Engineer: The target is mannose-6-phosphate isomerase, with this sequence: MVILKTNLVDKIKEIDKPWSPVEIARVNDYVIRMALFDGEYHWHKHTNEDELFYVYKGSIVIQLKEQPDIILHEGEMAVVPRGIEHCPRALEPSYVLMFEPAVLKSKGD

The starting binder is a nanobody: QLQLVESGGGLVQAGGSMRLSCAASRNVGEYNLGWHRQAPGKQRELVAKIILDLTYYADSVKGRFTISRDNTKNTVYLQMNSLKVEDTAVYYCAAYDTSLLEWYWGQGTQVTVSS

This is the structural model for those sequences.
């Protein structure tokens, strides 16, 4: 078994459109994915999965309905708990890591 | 301590318009700012919120109310058009600091819509 090293700068070169996550790593039944965030996604939720957002480059807002929105600048993270409806929006084109269960569907459920 | 002071409430006829203002005692540039209201016998509810240039409205006021801000005056506004009797409530200005995890509230201003 070969341990693979991943460089995020190199992974960015594989991303050619927004909202199209690529797999960075797997840890047990969890995965780290990275996507380009540009513009506004859609409102969605993950009924059974928490989702961590970490801003590698750029800045985003996680829009929420019944609580304050969360601004994440470069190097900041937040966990959106299961069942919480949210809509990410990029303040500038941003590369964002998501740590989440592998079964999580990016478009929501 | 952030202080919020509402003004502009009062009595208005149904179908009329009114503008509420909320002055903040210091810069609130990245705060979640908003208006909540509480009608007699009801729970306080979100009416509208704004962060940066992003706005959100409760379904009951969408298309009739507009939230805006003037960062040079540290002020947030609620323009209320096409007012209905059911809009009668005490309106509260609110700010949330996501760094300190703290809510700040104004004293409230009464809006009464008569038929």
């Amino acid at each position: 078994m070969v341990i693979l090293k991943t460089n995020l700068v190199d992974k960015i070169k594989e991303i050619d459109k927004p909202w199209s996550p690529v797999e960075i790593a797997r840890v047990n039944d969890y995965v780290i994915r990275m996507a380009l965030f540009d513009g506004e996604y859609h409102w969605h939720k993950h009924t059974n999965e928490d989702e961590l957002f970490y801003v590698y480059k750029g800045s985003i807002v996680i829009q929420l309905k019944e609580q304050p929105d969360i601004i994440l600048h470069e190097g900041e993270m937040a966990v959106v708990p299961r069942g919480i409806e949210h809509c990410p929006r990029a303040l500038e084109p941003s590369y964002v890591l998501m740590f989440e269960p592998a079964v999580l569907k990016s478009k929501g459920d | 301590q952030l202080q919020l002071v509402e003004s502009g409430g009062g009595l208005v006829q149904a179908g009329g318009s009114m503008r509420l203002s909320c002055a903040a005692s210091r810069n609130v540039g990245e705060y979640n700012l908003g208006w909540h209201r509480q009608a007699p016998g009801k729970q306080r509810e979100l009416v509208a919120k704004i962060i940066l240039d992003l706005t959100y409205y409760a379904d009951s006021v969408k298309g009739r109310f507009t939230i805006s801000r003037d960062n040079t005056k540290n002020t947030v506004y609620l323009q209320m058009n096409s007012l209905k009797v059911e809009d009668t409530a005490v309106y509260y200005c609110a700010a949330y600091d996501t760094s300190l995890l703290e809510w700040y509230w104004g004293q409230g201003t009464q809006v009464t819509v008569s038929s």

How does it sit on the target?

Analyst: The prediction cannot place it with confidence. All structures and outcomes here are computed rather than measured, with each effect resting on a model's assessment of the interface. Residues are numbered sequentially along each chain, not by an antibody scheme.

Engineer: Is binding gained or reduced with Asn32Val, in CDR1?

Analyst: Reduced, by prediction. A polar amide gives way to a branched hydrocarbon, but neither design has a reliable pose to explain the loss. The start remains the running best.

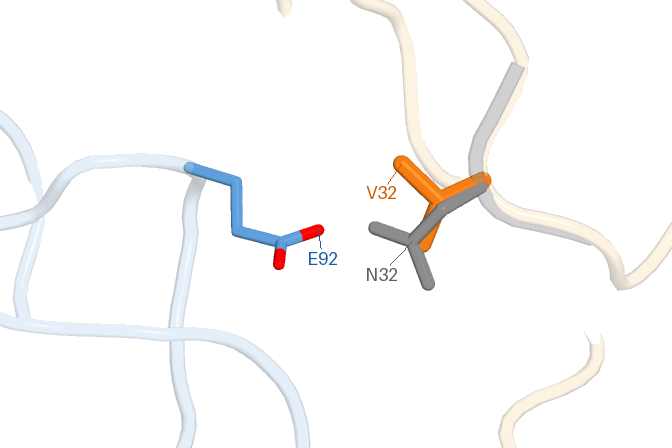
Asn32Val is shown with target Glu92 and the old binder laid onto the new pose, with the old side chain gray, the new one orange and the target residue blue. Here and below, any dashes link polar atoms that lie close in one sampled model; the text goes by what most predictions agree on, which may be fewer bonds.

Engineer: Which way does Lys49Leu, in CDR2, shift affinity?

Analyst: Downward; predicted affinity drops. The substitution removes a positive charge, though with both poses uncertain I cannot name a lost partner.

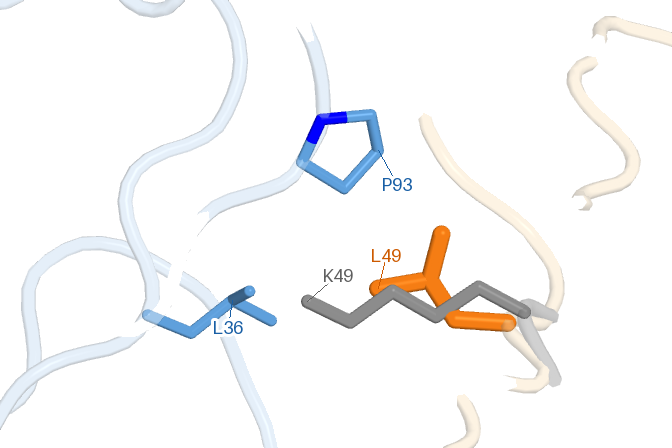
Lys49Leu is shown with target Leu36 and Pro93, the old binder laid onto the new pose.

Engineer: How should Thr98Ile, in CDR3, rank against the running best?

Analyst: Below it in predicted binding. Isoleucine trades a hydroxyl for hydrophobic bulk, and the binder still has no settled placement.

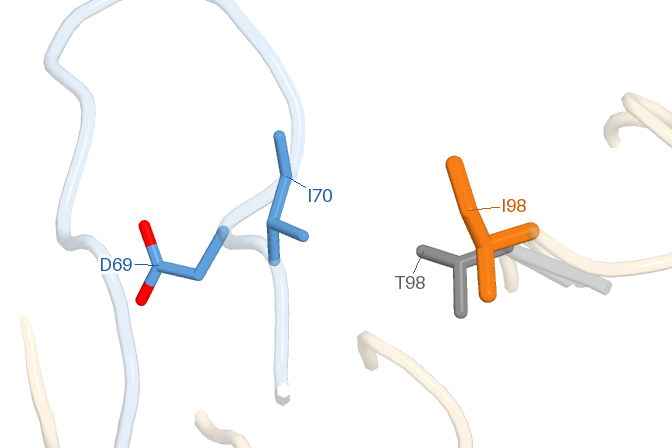
Thr98Ile is shown with target Asp69 and Ile70.

Engineer: How does Tyr56Trp, in CDR2, look for binding?

Analyst: Unremarkable, with modelled binding about the same. The larger ring leaves the pose unresolved, so the start stays.

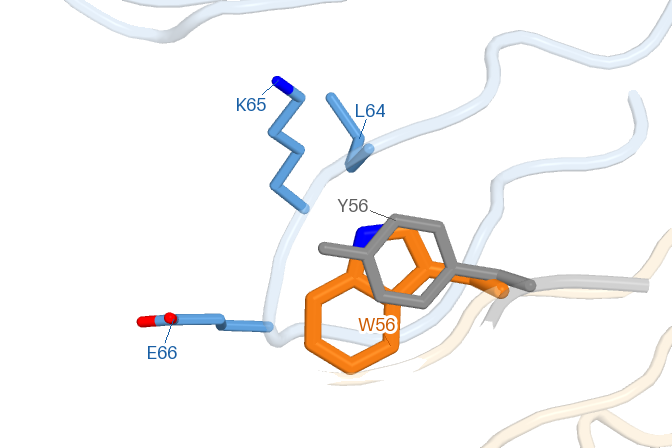
Tyr56Trp is shown with target Leu64, Lys65 and Glu66.

Engineer: Does Ile51Leu, in CDR2, improve recognition of the target?

Analyst: Yes, predicted recognition improves greatly. The binder now takes a definite pose, with its Leu51 against target Val61, Asp69 and Ile71. Leucine is the same size as isoleucine but branches farther from the backbone, which may fit those two hydrophobic strand residues, Val61 and Ile71, better. This candidate becomes the running best.

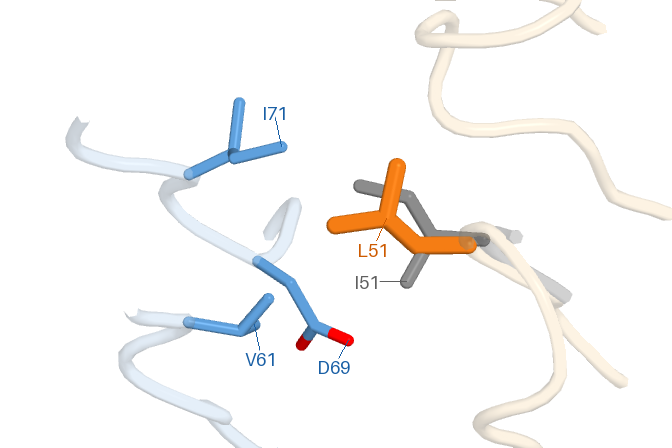
Ile51Leu is shown with target Val61, Asp69 and Ile71.

Engineer: Is binding gained or reduced with Glu30Ala, in CDR1?

Analyst: Reduced, in the model. The glutamate lies against target Ile71 and hydrogen-bonds to target His73. Alanine keeps no consistent contact, probably because it is too short to reach.

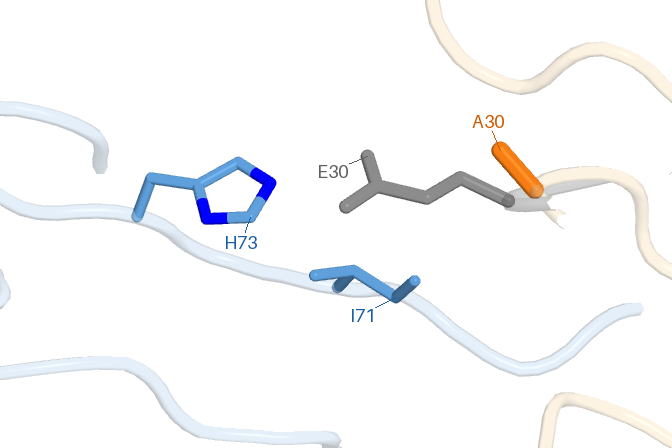
Glu30Ala is shown with target Ile71 and His73.

Engineer: With Leu51 in the binder, which way does Asn32Val shift affinity?

Analyst: Downward; affinity is expected to fall. Both side chains touch target Pro68 and Asp69, but only asparagine hydrogen-bonds to the Asp69 backbone. Losing that bond plausibly matters in this background.

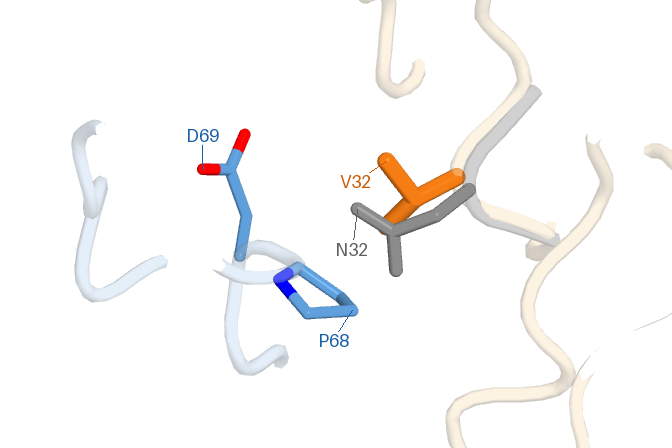
Asn32Val is shown with target Pro68 and Asp69.

Engineer: Where does Tyr96Phe, in CDR3, rank?

Analyst: About level with the running best in predicted binding, so it is not kept. Either ring rests on target Pro68, suggesting that the hydroxyl adds little.

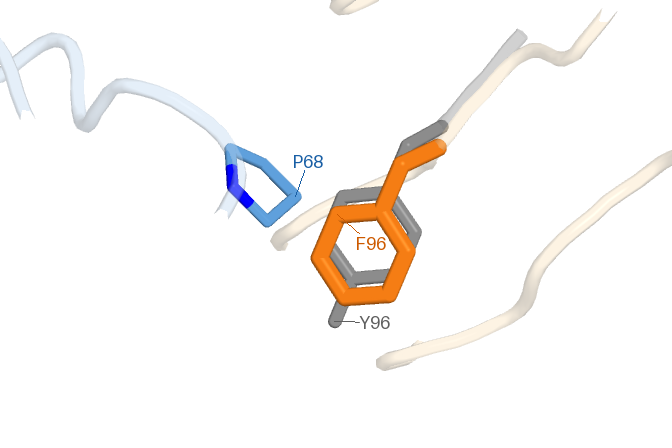
Tyr96Phe is shown with target Pro68.

Engineer: How does Leu54Val, in CDR2, look?

Analyst: Poor; computed binding deteriorates. Both residues meet target Val61, Gln63 and Arg89, so the contacts alone don't explain it. The shorter valine may fill the space less snugly.

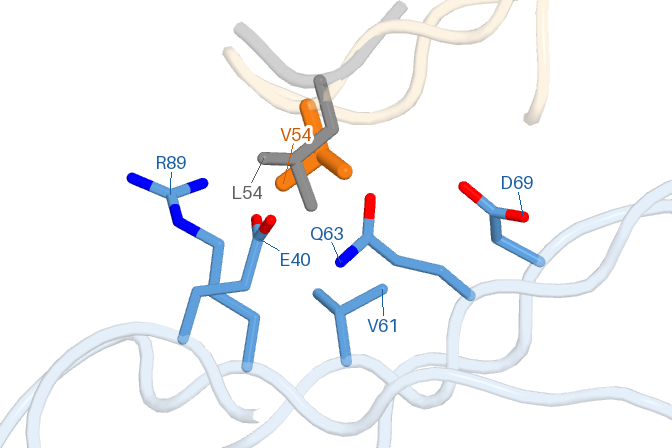
Leu54Val is shown with target residues including Val61, Gln63 and Arg89.

Engineer: Does Leu52Phe, also in CDR2, improve recognition?

Analyst: Yes, modelled recognition improves. Phenylalanine keeps leucine's contacts with target Ile71 and Leu91 and also reaches Val61. Its broad ring likely covers more of this hydrophobic patch. The running best now carries Ile51Leu and Leu52Phe.

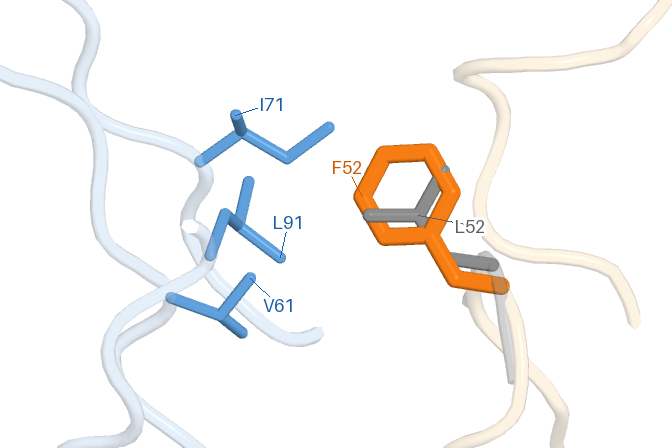
Leu52Phe is shown with target Val61, Ile71 and Leu91.

Engineer: On that background, is binding gained or reduced with Asn32Val?

Analyst: Neither; it is predicted to be about unchanged. Valine still touches target Asp69 but loses the backbone hydrogen bond and the contact with Pro68. Meanwhile, binder Thr98 comes against target Ile71, which may compensate. The running best keeps Asn32.

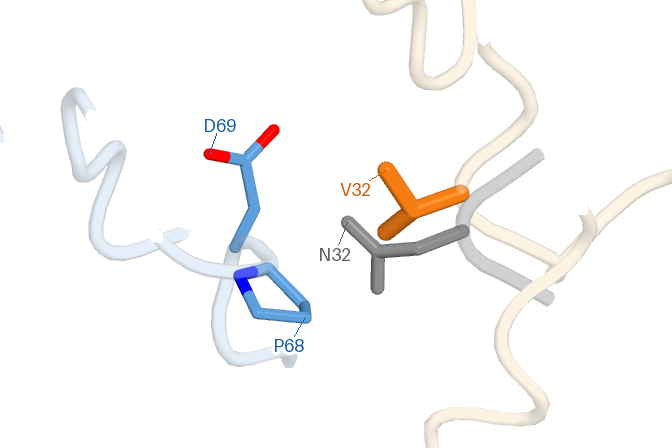
Asn32Val is shown with target Pro68 and Asp69.

Engineer: In which direction does Leu54Asn move affinity?

Analyst: Sharply downward, by prediction. Asparagine touches target Gln63 and hydrogen-bonds to it, but gives up leucine's packing against Val61 and Arg89. The new bond apparently cannot repay that loss, perhaps because an amide must shed water to form it.

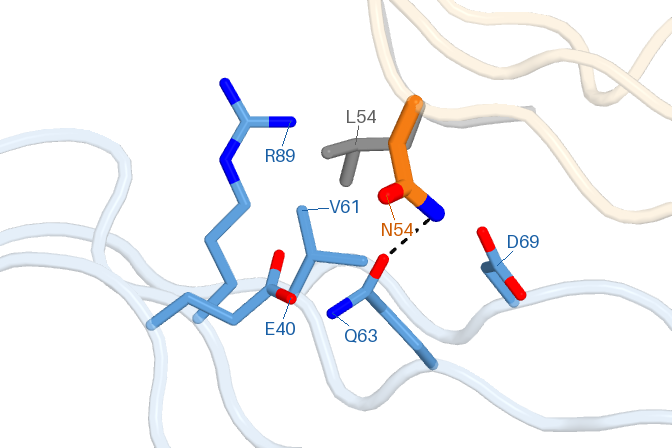
Leu54Asn is shown with target residues including Val61, Gln63 and Arg89.

Engineer: How should the Leu51Asn candidate rank?

Analyst: Far below the running best in computed binding. Leucine sits against target Val61, Asp69 and Ile71, whereas with asparagine the binder can no longer be placed reliably. Together with the isoleucine result, this suggests that the position needs both nonpolar character and a particular shape.

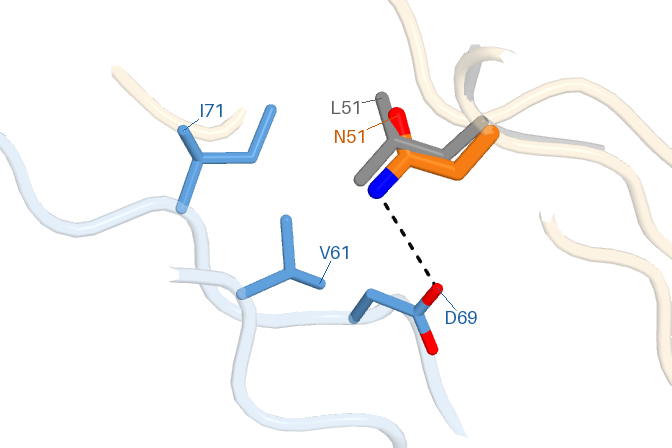
Leu51Asn is shown with target Val61, Asp69 and Ile71.

Engineer: How does Tyr96Phe look now that the binder has Phe52?

Analyst: Unremarkable, with predicted binding essentially unchanged. The ring again meets target Pro68 with or without its hydroxyl, and tyrosine stays.

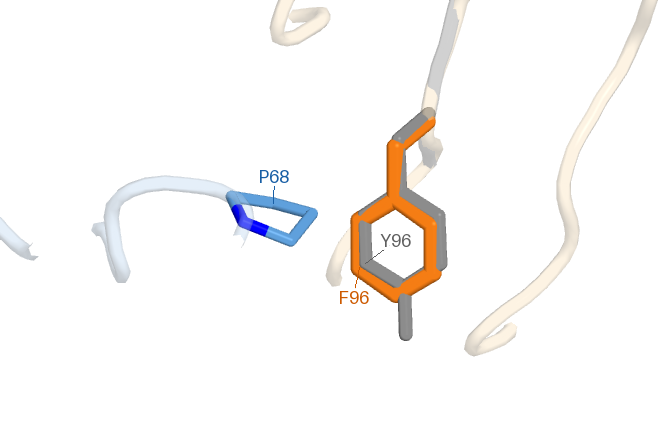
Tyr96Phe is shown with target Pro68.

Engineer: Does Leu54Tyr improve recognition?

Analyst: No, predicted recognition worsens. Tyrosine keeps target Val61 and Arg89 and exchanges Gln63 for Leu91. Next door, binder Asp53 loses its salt bridge to target Arg89, so the bulky ring may be disturbing a useful charge pair.

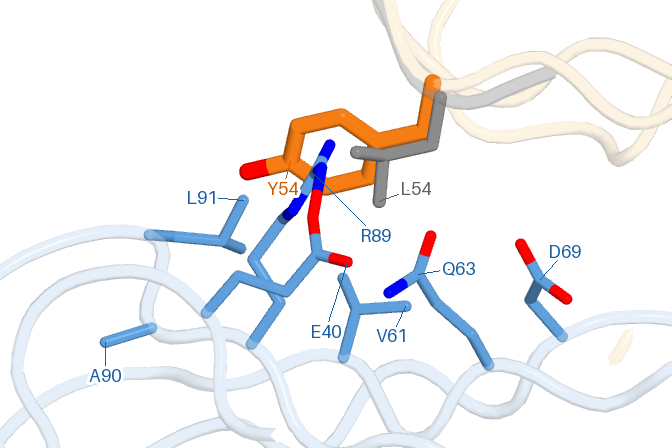
Leu54Tyr is shown with target residues including Val61, Gln63, Arg89 and Leu91.

Engineer: Is binding gained or reduced with Thr98Asn?

Analyst: Gained, according to the prediction. Threonine only grazes target Asp69, while asparagine hydrogen-bonds to the backbone of Asp69 and Ile71 and lies against Ile70 and Ile71. Its amide reaches farther than the hydroxyl, and the new contacts seem to outweigh a lost hydrogen bond between binder Glu30 and target His73. The substitution joins the running best.

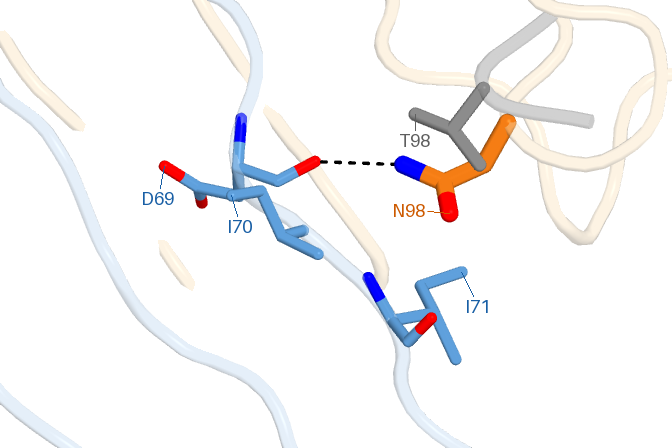
Thr98Asn is shown with target Asp69, Ile70 and Ile71.

Engineer: Which way does Tyr56Phe shift affinity?

Analyst: Neither way; expected affinity is about the same. Both rings lean on target Lys65, so the hydroxyl appears dispensable. The substitution is not carried forward.

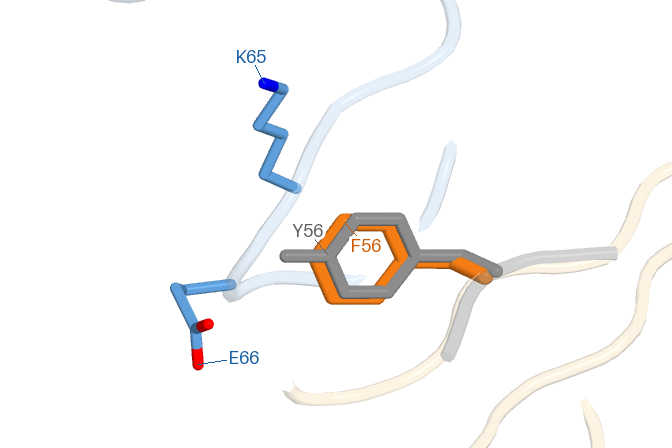
Tyr56Phe is shown with target Lys65 and Glu66.

Engineer: Which candidate is best overall?

Analyst: The one combining Ile51Leu, Leu52Phe and Thr98Asn. Its predicted binding is far better than the start's, although confidence in the interface is only moderate.

Its sequence is: QLQLVESGGGLVQAGGSMRLSCAASRNVGEYNLGWHRQAPGKQRELVAKILFDLTYYADSVKGRFTISRDNTKNTVYLQMNSLKVEDTAVYYCAAYDNSLLEWYWGQGTQVTVSS

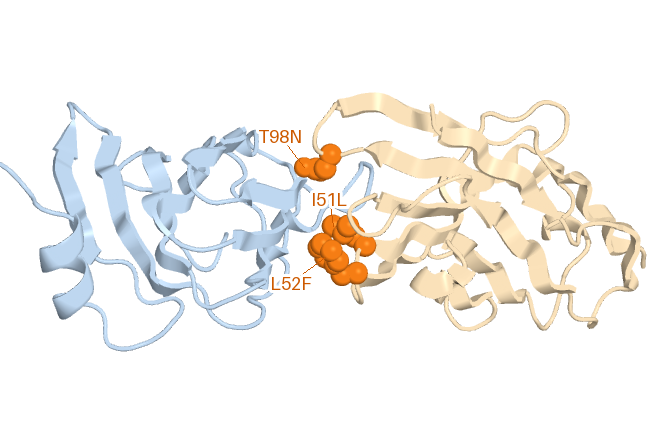
The whole complex is shown with the target pale blue, the binder pale orange and the Ile51Leu, Leu52Phe and Thr98Asn side chains as orange spheres.

Engineer: What does this target want from a binder?

Analyst: The predictions favor closely fitted hydrophobic side chains in CDR2, over the target patch formed by Val61, Ile71 and Leu91. On the binder, that means leucine at 51, phenylalanine at 52 and leucine at 54.

Around that core, they favor polar side chains that reach a partner. Binder Asn98 and Asn32 bond to the target backbone, though the value of Asn32 depends on the background. Binder Lys49 forms a salt bridge with target Asp69 and bonds to the backbone of Leu64 and Gln67, while binder Asp53 pairs with target Arg89. Aromatic rings cover the target's loop, with binder Tyr56 on Lys65 and binder Tyr96 and Trp103 on Pro68. Phenylalanine serves about as well as either tyrosine. The roles of binder Asp53 and Trp103 are inferred from contacts, since neither is substituted.

The predictions argue against isoleucine at binder position 51, valine or tyrosine at 54, and especially asparagine at either. In the backgrounds tried, they also disfavor replacing the polar side chains at 30, 49 and 98 with nonpolar ones.